The surface in question lies on a bacterial ankyrin repeat domain-containing protein, where helices and their adjoining loops present a mix of charged and nonpolar side chains to a nanobody (VHH) binder.

Target sequence: MVNREWLDATAAGDTTRVRALLDAGTNIDALDKHGQTALMNAARRGDAELVRLLVDRGANLDHTAKYRLTALMLAVINDRADVVRILVAAGADREMKGSKGHFARTPLQYAEEHGRAHLADILRSGT

Starting nanobody: EVQLVESGGGVVQPGGSLRLSCVASRITSRSIFMAWYRQTPGNQRDWLATIFSESGTRYADSVKGRFTVSRDNAKNTVYLQMNSLRPEDTALYYCRDPIGGYWGQGTLVTVSS

The predicted pose of the binder on its target:
């Protein structure tokens, strides 16, 4: 059972509470009801400050959920350039493909196919 | 307004060691997580290692076990200790805050017999 306080704090992007909960021993990789980590949810919505905190505190960068999507792929799908840059620099797996349909692509392939040259540049160079 | 200066490069024989430094002139050490990269001519910059503000680390497979990243918060400095150097480690080495900041001029490491 995932800590309700953790879910609330991470959904709100409350980095002060998130840091306090992590200092108190909360599992950083705790899964919500959809099998997603806080890092994945923050990445999907573009919360770069929370992503930076979670990465800094050792969150699992490569956890997968539905369709084998990672936090990096969620950031690419939702066009979250700052999050993509953070995850690439933190060493997230750039080669993992989703499992189904148009998600059966690497993050770079997805960005190229959807005309997101700015993300493709980040994914190629790490910059 | 962050400035990062890499230093410590040089010429070394295969099997040798070097320690690179990355000094941040305007960053507080508590907010820094820093990454090291290297670049050979005609190629993209490759990520090598990242150090987090709580001293956690990650490494690229190509350097794992040979390179160690560390931090001295009092000096606002991040280090890259490179051991067991090989000719393929010859490159220009950079440090960077992943979110922003500049690519500096880098520091050249040459590994040659």
């Amino acid at each position: 059972m995932v800590n309700r306080e953790w879910l609330d704090a991470t959904a709100a992007g409350d980095t002060t509470r998130v840091r306090a909960l992590l200092d108190a021993g909360t599992n950083i990789d705790a899964l919500d009801k959809h099998g997603q980590t806080a890092l994945m949810n923050a990445a999907r919505r573009g919360d770069a400050e929370l992503v930076r905190l979670l990465v800094d505190r050792g969150a699992n960068l490569d956890h997968t959920a539905k369709y084998r999507l990672t936090a990096l792929m969620l950031a690419v799908i939702n066009d979250r350039a700052d999050v993509v840059r953070i995850l690439v620099a933190a060493g997230a797996d750039r080669e993992m493909k989703g499992s189904k349909g148009h998600f059966a692509r690497t993050p770079l392939q997805y960005a190229e196919e959807h005309g997101r040259a700015h993300l493709a540049d980040i994914l190629r160079s790490g910059t | 307004e962050v400035q990062l200066v890499e230093s410590g490069g040089g010429v070394v024989q295969p099997g040798g060691s070097l320690r690179l430094s990355c000094v941040a002139s305007r960053i507080t050490s508590r907010s820094i997580f820093m990454a090291w990269y290297r670049q050979t001519p005609g190629n993209q910059r490759d990520w090598l290692a990242t150090i987090f503000s709580e001293s956690g680390t990650r490494y690229a497979d190509s350097v794992k076990g040979r390179f160690t990243v560390s931090r001295d918060n009092a000096k606002n400095t991040v280090y890259l200790q490179m051991n067991s150097l090989r000719p393929e480690d010859t490159a220009l080495y950079y440090c960077r805050d992943p979110i922003g900041g500049y690519w500096g001029q880098g520091t050249l490491v040459t590994v040659s017999s």

The patch takes in the target's Arg19, Arg52 to Ala59, Leu61, Arg85, Ile86, Ala89 to Gly91, and Arg124 to Thr127. Numbering is sequential along each chain, with no antibody scheme, and residues belong to the nanobody unless marked as the target's.

Nothing here is measured: the structures are predicted, and each effect on binding is a computed judgment of the interface. Every mutant is compared with its parent, the best design up to that point.

## Mutant 1: Pro98Leu

The starting nanobody cannot be placed reliably on the target, so Pro98, in CDR3, has no known partner. What does Pro98Leu do?

Result: The predicted effect is negative, and the placement remains uncertain. Leucine adds bulk and frees a backbone that proline restrains, but no contacts show whether either matters.

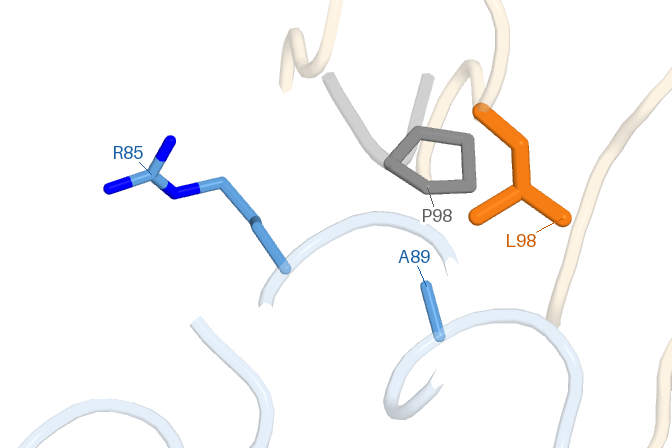
Pro98Leu is shown with the old side chain in gray, the new one in orange, and the target's Arg85 and Ala89 in blue. These views use one predicted model apiece and draw its polar contacts as dashes; the text counts only contacts that most of the models share.

## Mutant 2: Ser53Leu

Ser53 is a small polar residue in CDR2, also without assignable contacts. How does Ser53Leu fare?

Result: Predicted binding is reduced. No dependable pose emerges, so it is only a guess that the hydroxyl is missed or that leucine is too large.

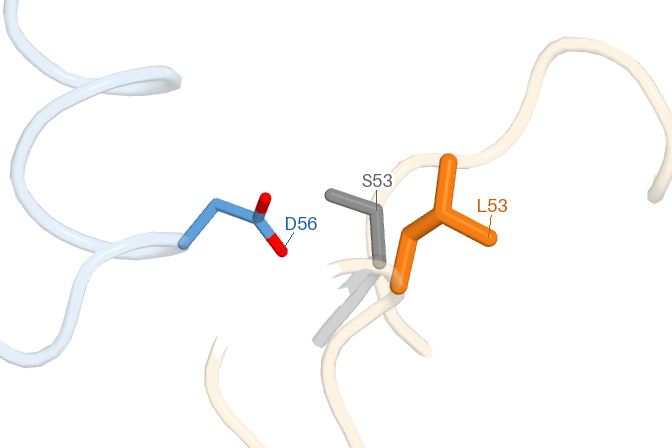
Ser53Leu is shown beside the target's Asp56.

## Mutant 3: Asp97Gly

Asp97Gly removes an acidic CDR3 side chain whose partners are unknown. Does it matter?

Result: Predicted binding is essentially unchanged, and the parent stays. The pose is still unresolved, but the aspartate seems to contribute little in this background.

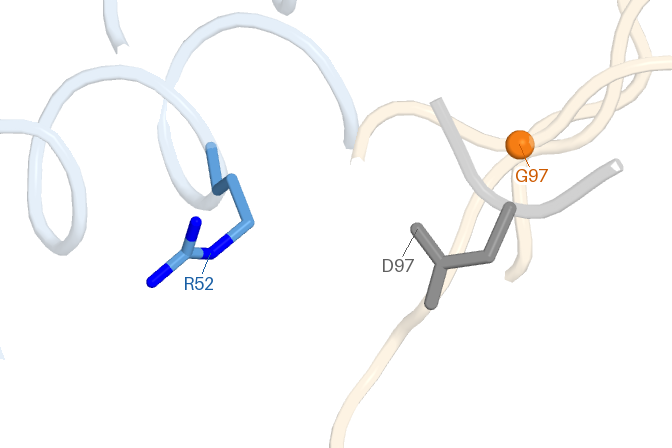
Asp97Gly appears with the target's Arg52.

## Mutant 4: Phe33Asp+Phe52Glu

Phe33 in CDR1 and Phe52 in CDR2 have no established contacts. What happens when Phe33Asp+Phe52Glu turns both rings into acids?

Result: The modelled interaction gets weaker, with no settled pose. Charged groups are harder to bury than aromatic rings, which may contribute, though neither mutation can be blamed individually.

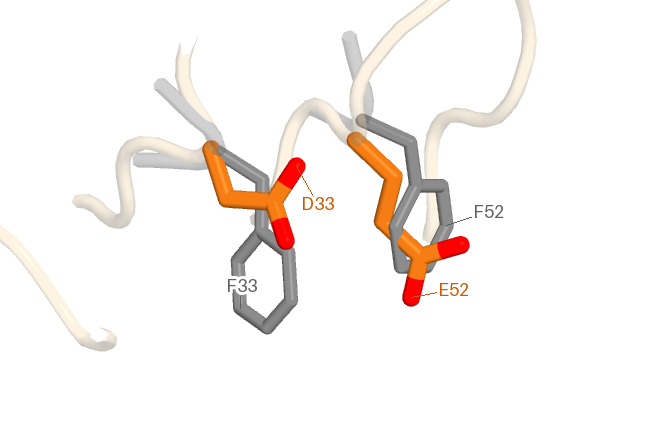
Phe33Asp+Phe52Glu is shown with the parent laid onto the mutant's pose and no target residue near enough to draw.

## Mutant 5: Thr50Asn+Asp97Tyr

Thr50Asn+Asp97Tyr puts an amide in CDR2 and an aromatic ring in CDR3, replacing residues of unknown role. Which way does the prediction move?

Result: This is a predicted loss. The complex remains ill defined, so contacts offer no explanation.

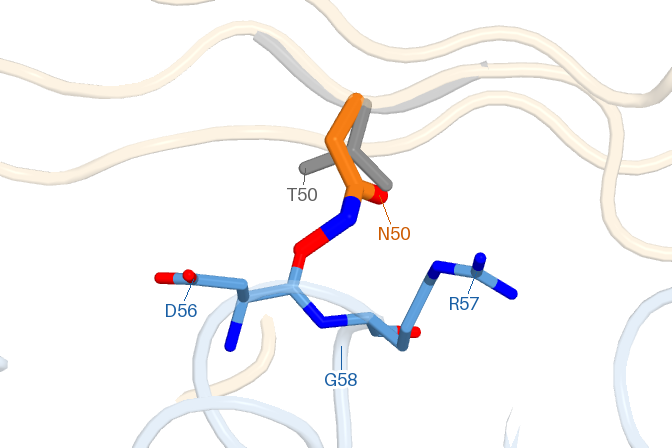
Thr50Asn appears near the target's Asp56, Arg57 and Gly58, with the parent laid onto the mutant's pose.

## Mutant 6: Arg58Gln

Arg58, in CDR2, has no identifiable partner in the parent. What follows from Arg58Gln, which stays polar but drops the charge?

Result: Predicted binding is reduced. Arginine's charge or reach may be useful here, although the mutant gives no trustworthy pose to check this against.

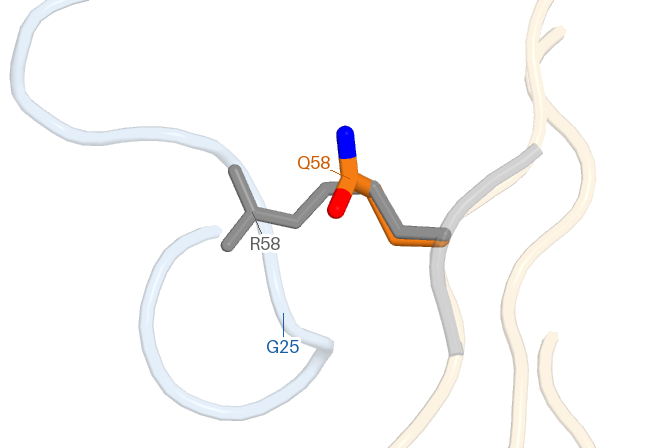
Arg58Gln appears near the target's Gly25, with the parent superimposed on the mutant's pose.

## Mutant 7: Ser53Gln+Glu54Pro

The contacts of CDR2 neighbours Ser53 and Glu54 are undetermined. What is the effect of Ser53Gln+Glu54Pro?

Result: The predicted effect is negative, and the docking stays unclear. Proline removes both a charge and a backbone NH, while glutamine needs more room than serine; either could unsettle the loop.

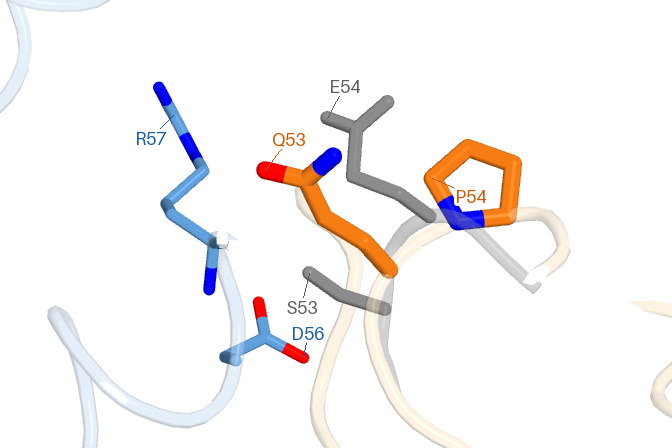
Ser53Gln+Glu54Pro is shown by the target's Asp56 and Arg57, with the parent laid onto the mutant's pose.

## Mutant 8: Phe33Tyr+Arg58Tyr

Phe33Tyr+Arg58Tyr adds a hydroxyl in CDR1 and trades a charge for a ring in CDR2. With no parent contacts to go on, how do the tyrosines compare?

Result: The modelled interaction gets weaker, again without a reliable placement. This fits a preference for arginine at position 58, but the accompanying mutation clouds the inference.

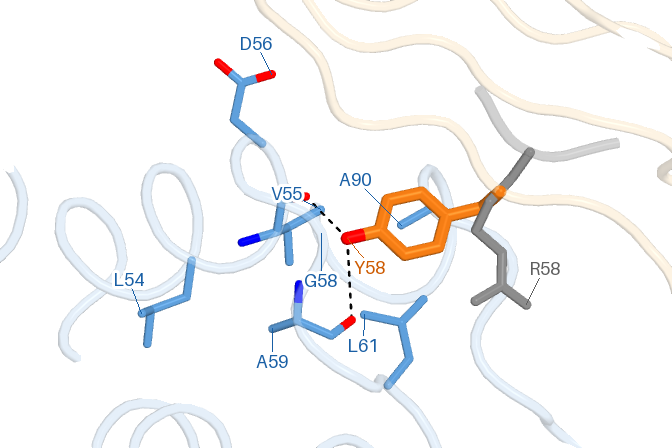
Arg58Tyr is shown among target residues including Val55, Gly58, Ala59, Leu61 and Ala90.

## Mutant 9: Arg58Pro

Arg58Pro replaces the same arginine, its partners still unknown, with a compact, rigid residue. What is expected?

Result: A predicted loss follows, with the pose unresolved. Proline may strain the backbone, but the simplest reading of the glutamine, tyrosine and proline mutants together is that arginine itself is missed.

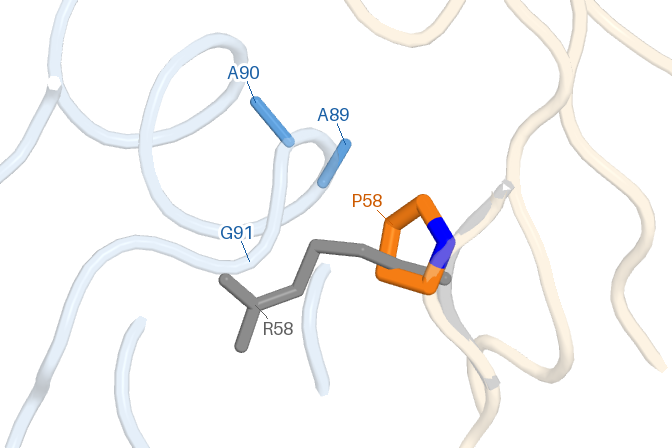
Arg58Pro appears by the target's Ala89, Ala90 and Gly91, with the parent overlaid on the mutant's pose.

## Mutant 10: Ser31Arg

Ser31, in CDR1, has no defined contact. How does the long, positive side chain of Ser31Arg affect things?

Result: Predicted binding is reduced. Repulsion from the target's arginines is conceivable, but the placement is too uncertain to tell.

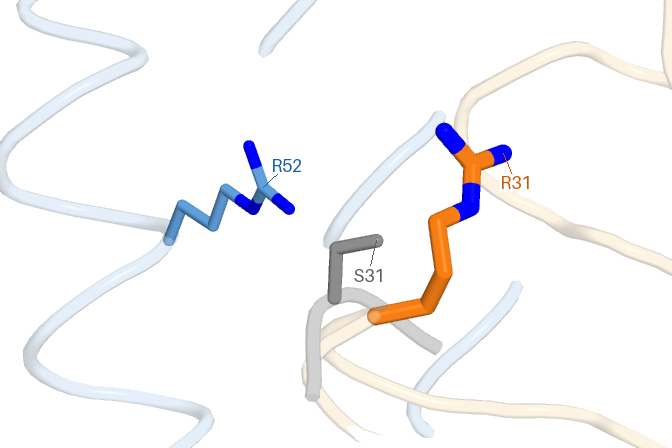
Ser31Arg appears near the target's Arg52, with the parent laid onto the mutant's pose.

## Mutant 11: Phe33Tyr+Phe52Thr

Phe33Tyr+Phe52Thr keeps a ring in CDR1 and shrinks the CDR2 residue, neither having known contacts. What comes of the pair?

Result: The predicted effect is negative. With two mutations and no dependable pose, the cause remains open.

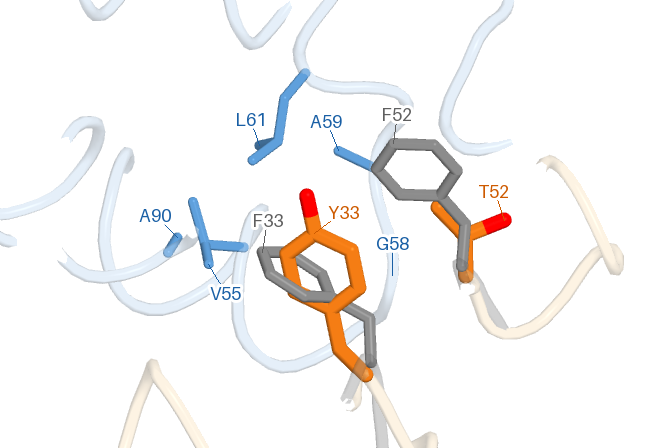
Phe33Tyr+Phe52Thr is shown with the target's Val55, Gly58, Ala59, Leu61 and Ala90, the parent laid onto the mutant's pose.

## Mutant 12: Ile99Asp

Ile99 is a nonpolar CDR3 residue with no assignable partner. What does making it acidic through Ile99Asp do?

Result: Predicted binding is improved, and this mutant becomes the parent. The nanobody now takes a credible pose, with Asp99 forming a salt bridge to the target's Arg52. That charge pairing, impossible for isoleucine, probably helps fix its position.

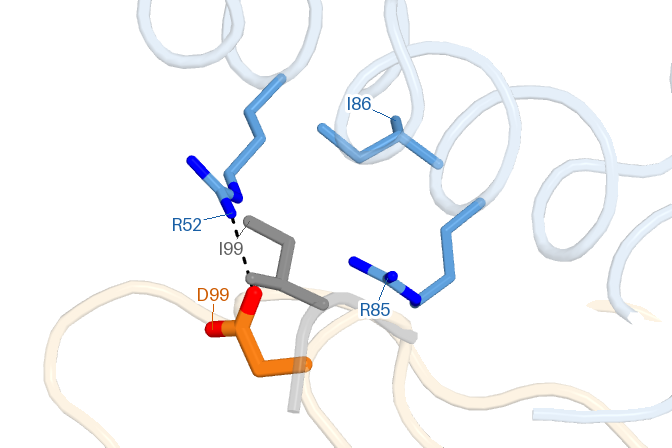
Ile99Asp is shown with the target's Arg52, Arg85 and Ile86.

## Mutant 13: Ser53Asp+Ser55Gly+Asp99Gly

In CDR2, Ser53 hydrogen-bonds to the target's Asp56, while Ser55 bonds to that residue's backbone and rests against the target's Arg57. Asp99 pairs with the target's Arg52. What does Ser53Asp+Ser55Gly+Asp99Gly do?

Result: The predicted loss is large, and the defined pose disappears. Plausibly, Asp53 repels the target's Asp56, Gly55 lacks a useful hydroxyl, and Gly99 gives up the salt bridge. Their shares cannot be separated.

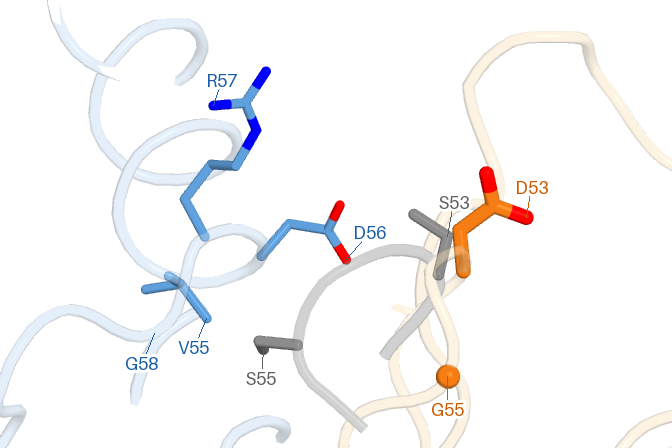
Ser53Asp+Ser55Gly appears by the target's Val55, Asp56, Arg57 and Gly58, with the mutant laid onto the parent's pose.

## Mutant 14: Ala35Met+Pro98Trp+Tyr102Asn

Ala35 in CDR1 grazes the target's Ala89, Pro98 sits against it, and Tyr102 in CDR3 makes no lasting contact. How does Ala35Met+Pro98Trp+Tyr102Asn fare?

Result: The modelled interaction gets much weaker, and the nanobody can no longer be placed reliably. Methionine and tryptophan may overcrowd the space around the target's Ala89, though an indirect effect of losing Tyr102 is also possible.

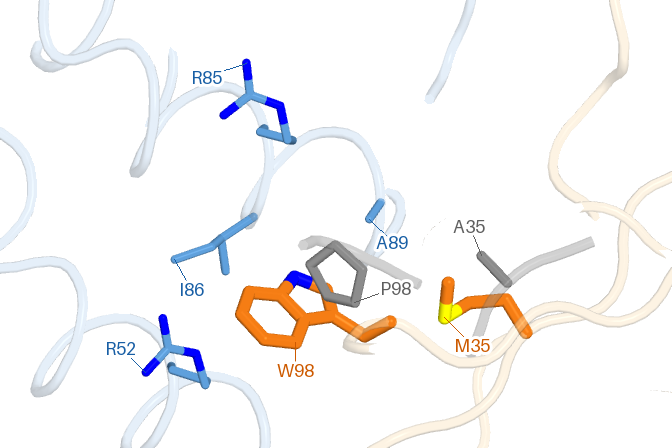
Ala35Met+Pro98Trp is shown with the target's Arg52, Arg85, Ile86 and Ala89.

## Mutant 15: Phe33Trp+Gly101Asp

Phe33 lies on a nonpolar patch formed by the target's Val55, Ile86, Ala89 and Ala90. Gly101, in CDR3, has no consistent partner. What is the effect of Phe33Trp+Gly101Asp?

Result: Predicted binding is reduced. Trp33 leaves the target's Ala89 but reaches its Arg52 and Asp56, hydrogen-bonding to the latter. Asp101 finds no steady partner. Meanwhile, Ile32 loses touch with the target's Asp56, and Ser55 loses both its backbone bond to that residue and its contact with the target's Arg57. These losses may outweigh the new contacts, but either mutation could be responsible.

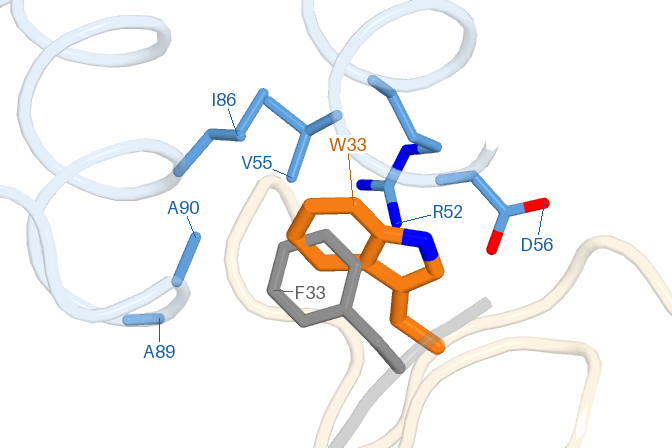
Phe33Trp is shown with the target's Arg52, Val55, Asp56, Ile86, Ala89 and Ala90.

## Mutant 16: Phe33Trp+Gly100Lys

Phe33 covers the same nonpolar patch, and Gly100 in CDR3 just brushes the target's Arg85. What is the effect of Phe33Trp+Gly100Lys?

Result: This is a predicted gain, and both mutations pass into the new parent. Trp33 contacts the target's Arg52, Val55, Ala89 and Ala90 and hydrogen-bonds to its Asp56; Lys100 holds no lasting contact. The pose shifts, letting Glu54 and Gly56 bond backbone to backbone with the target's Asp56. Ile32, Trp47 and Thr50 lose contacts with the target's Asp56, Gly91 and Ala89, respectively.

The reseated CDR2 may explain the gain. Since Mutant 15 also carries Trp33, the difference between them lies in the CDR3 mutations, apparently acting indirectly.

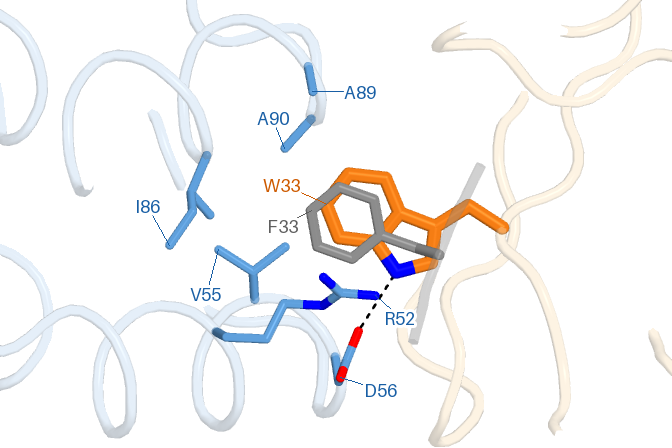
Phe33Trp appears among the target's Arg52, Val55, Asp56, Ile86, Ala89 and Ala90.

## Mutant 17: Ser29Val+Phe52Gly+Pro98Val

Ser29 in CDR1 has no regular partner, Phe52 leans on the target's Val55, Asp56 and Ala90, and Pro98 now only skims the target's Ala89. What does Ser29Val+Phe52Gly+Pro98Val do?

Result: The modelled interaction gets stronger, and all three mutations are carried forward. Val29 has no steady contact, Gly52 hardly meets the target's Asp56, and Val98 settles against its Ala89. In the shifted pose, Trp33 reaches the target's Ile86, framework Tyr37 meets the target's Thr127, and framework Trp47 hydrogen-bonds to the backbone of the target's Ala89. Trp33 gives up its contact with that alanine and its bond to the target's Asp56, with which Glu54 loses its backbone-to-backbone bond.

Removing the ring may allow a better seating, and valine may fit where the larger leucine and tryptophan do not, but no single mutation can take the credit.

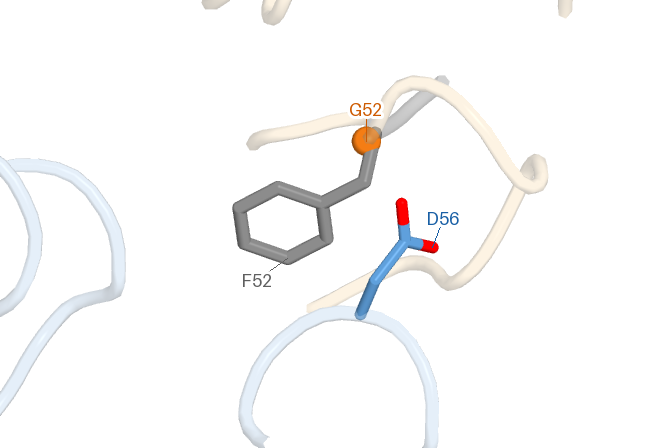
Phe52Gly appears beside the target's Asp56, with the parent laid onto the mutant's pose.

## Mutant 18: Gly56Asn

The nanobody's Gly56, in CDR2, hydrogen-bonds through its backbone to the target's Asp56. What happens when Gly56Asn adds a polar side chain?

Result: The predicted effect is strongly negative, and no reliable pose remains. Glycine's small size or backbone freedom probably lets the loop turn closely around the target's aspartate.

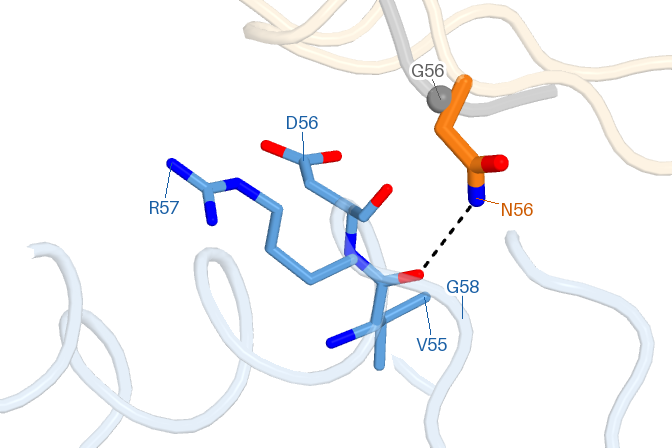
Gly56Asn is shown with the target's Val55, Asp56, Arg57 and Gly58.

## Mutant 19: Glu54Asp+Gly56Asn+Asp99Glu

Glu54 forms salt bridges with the target's Arg19 and Arg57 and, like Gly56, bonds through its backbone to the target's Asp56. Asp99 pairs with the target's Arg52. How does Glu54Asp+Gly56Asn+Asp99Glu, which preserves every charge, compare?

Result: Predicted binding is greatly reduced, and the placement becomes uncertain. Gly56Asn alone causes a large predicted loss and could account for this one, so the effect of changing the acids' lengths is unknown.

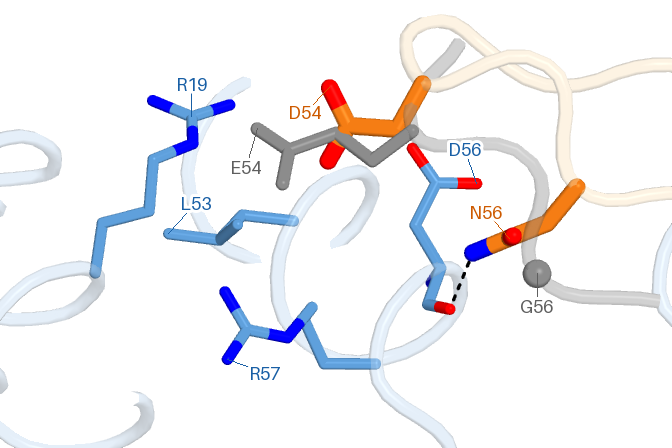
Glu54Asp+Gly56Asn is shown with the target's Arg19, Leu53, Asp56 and Arg57.

## The best design

Mutant 17 is the best overall, carrying Ser29Val+Phe33Trp+Phe52Gly+Pro98Val+Ile99Asp+Gly100Lys. Its predicted binding is far better than the starting nanobody's, although the modelled interface is only moderately certain.

Final sequence: EVQLVESGGGVVQPGGSLRLSCVASRITVRSIWMAWYRQTPGNQRDWLATIGSESGTRYADSVKGRFTVSRDNAKNTVYLQMNSLRPEDTALYYCRDVDKGYWGQGTLVTVSS

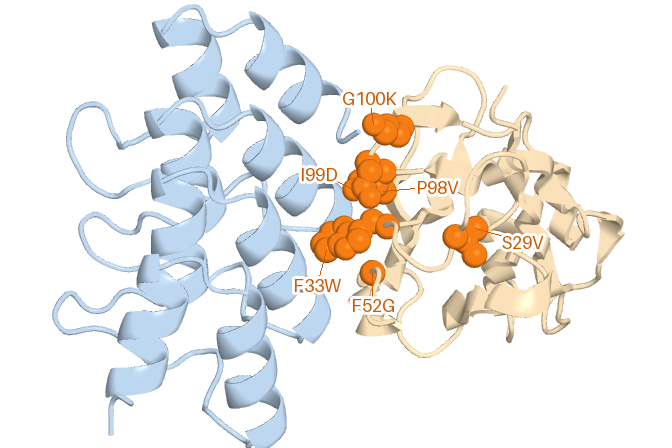
The whole final complex shows the target in pale blue, the nanobody in pale orange, and the side chains that differ from the start as orange spheres.

## What this target wants

The predictions favor acids facing the target's arginines: Asp99 for its Arg52, and Glu54 for its Arg19 and Arg57. Ile99Asp is the only mutation that gives a predicted gain on its own. They also favor a CDR2 turn, Ser53 to Gly56, that surrounds the target's Asp56 with hydrogen bonds, mostly from the backbone. Serine at 53 and especially glycine at 56 appear worth keeping.

For the nonpolar surface, the favored design sets aromatic Trp33 on the target's Val55, Ile86 and Ala90 and compact Val98 on its Ala89, with glycine at position 52. The long side chain of Arg58 suits a spot where it lies against the target's Leu61 and hydrogen-bonds to the backbone of the target's Val55 and Ala59. Trp47 and Thr50 bond to the backbone of the target's Ala89, while framework residues Tyr37, Arg96 and Trp103 gather around the target's Thr127.

The predictions argue against replacing Arg58 or Gly56 and against leucine at 53 or 98. More tentatively, since the evidence comes from combined mutations, they disfavor an acid beside the target's Asp56, loss of the charge at 99, and bulky side chains at 35 and 98 together.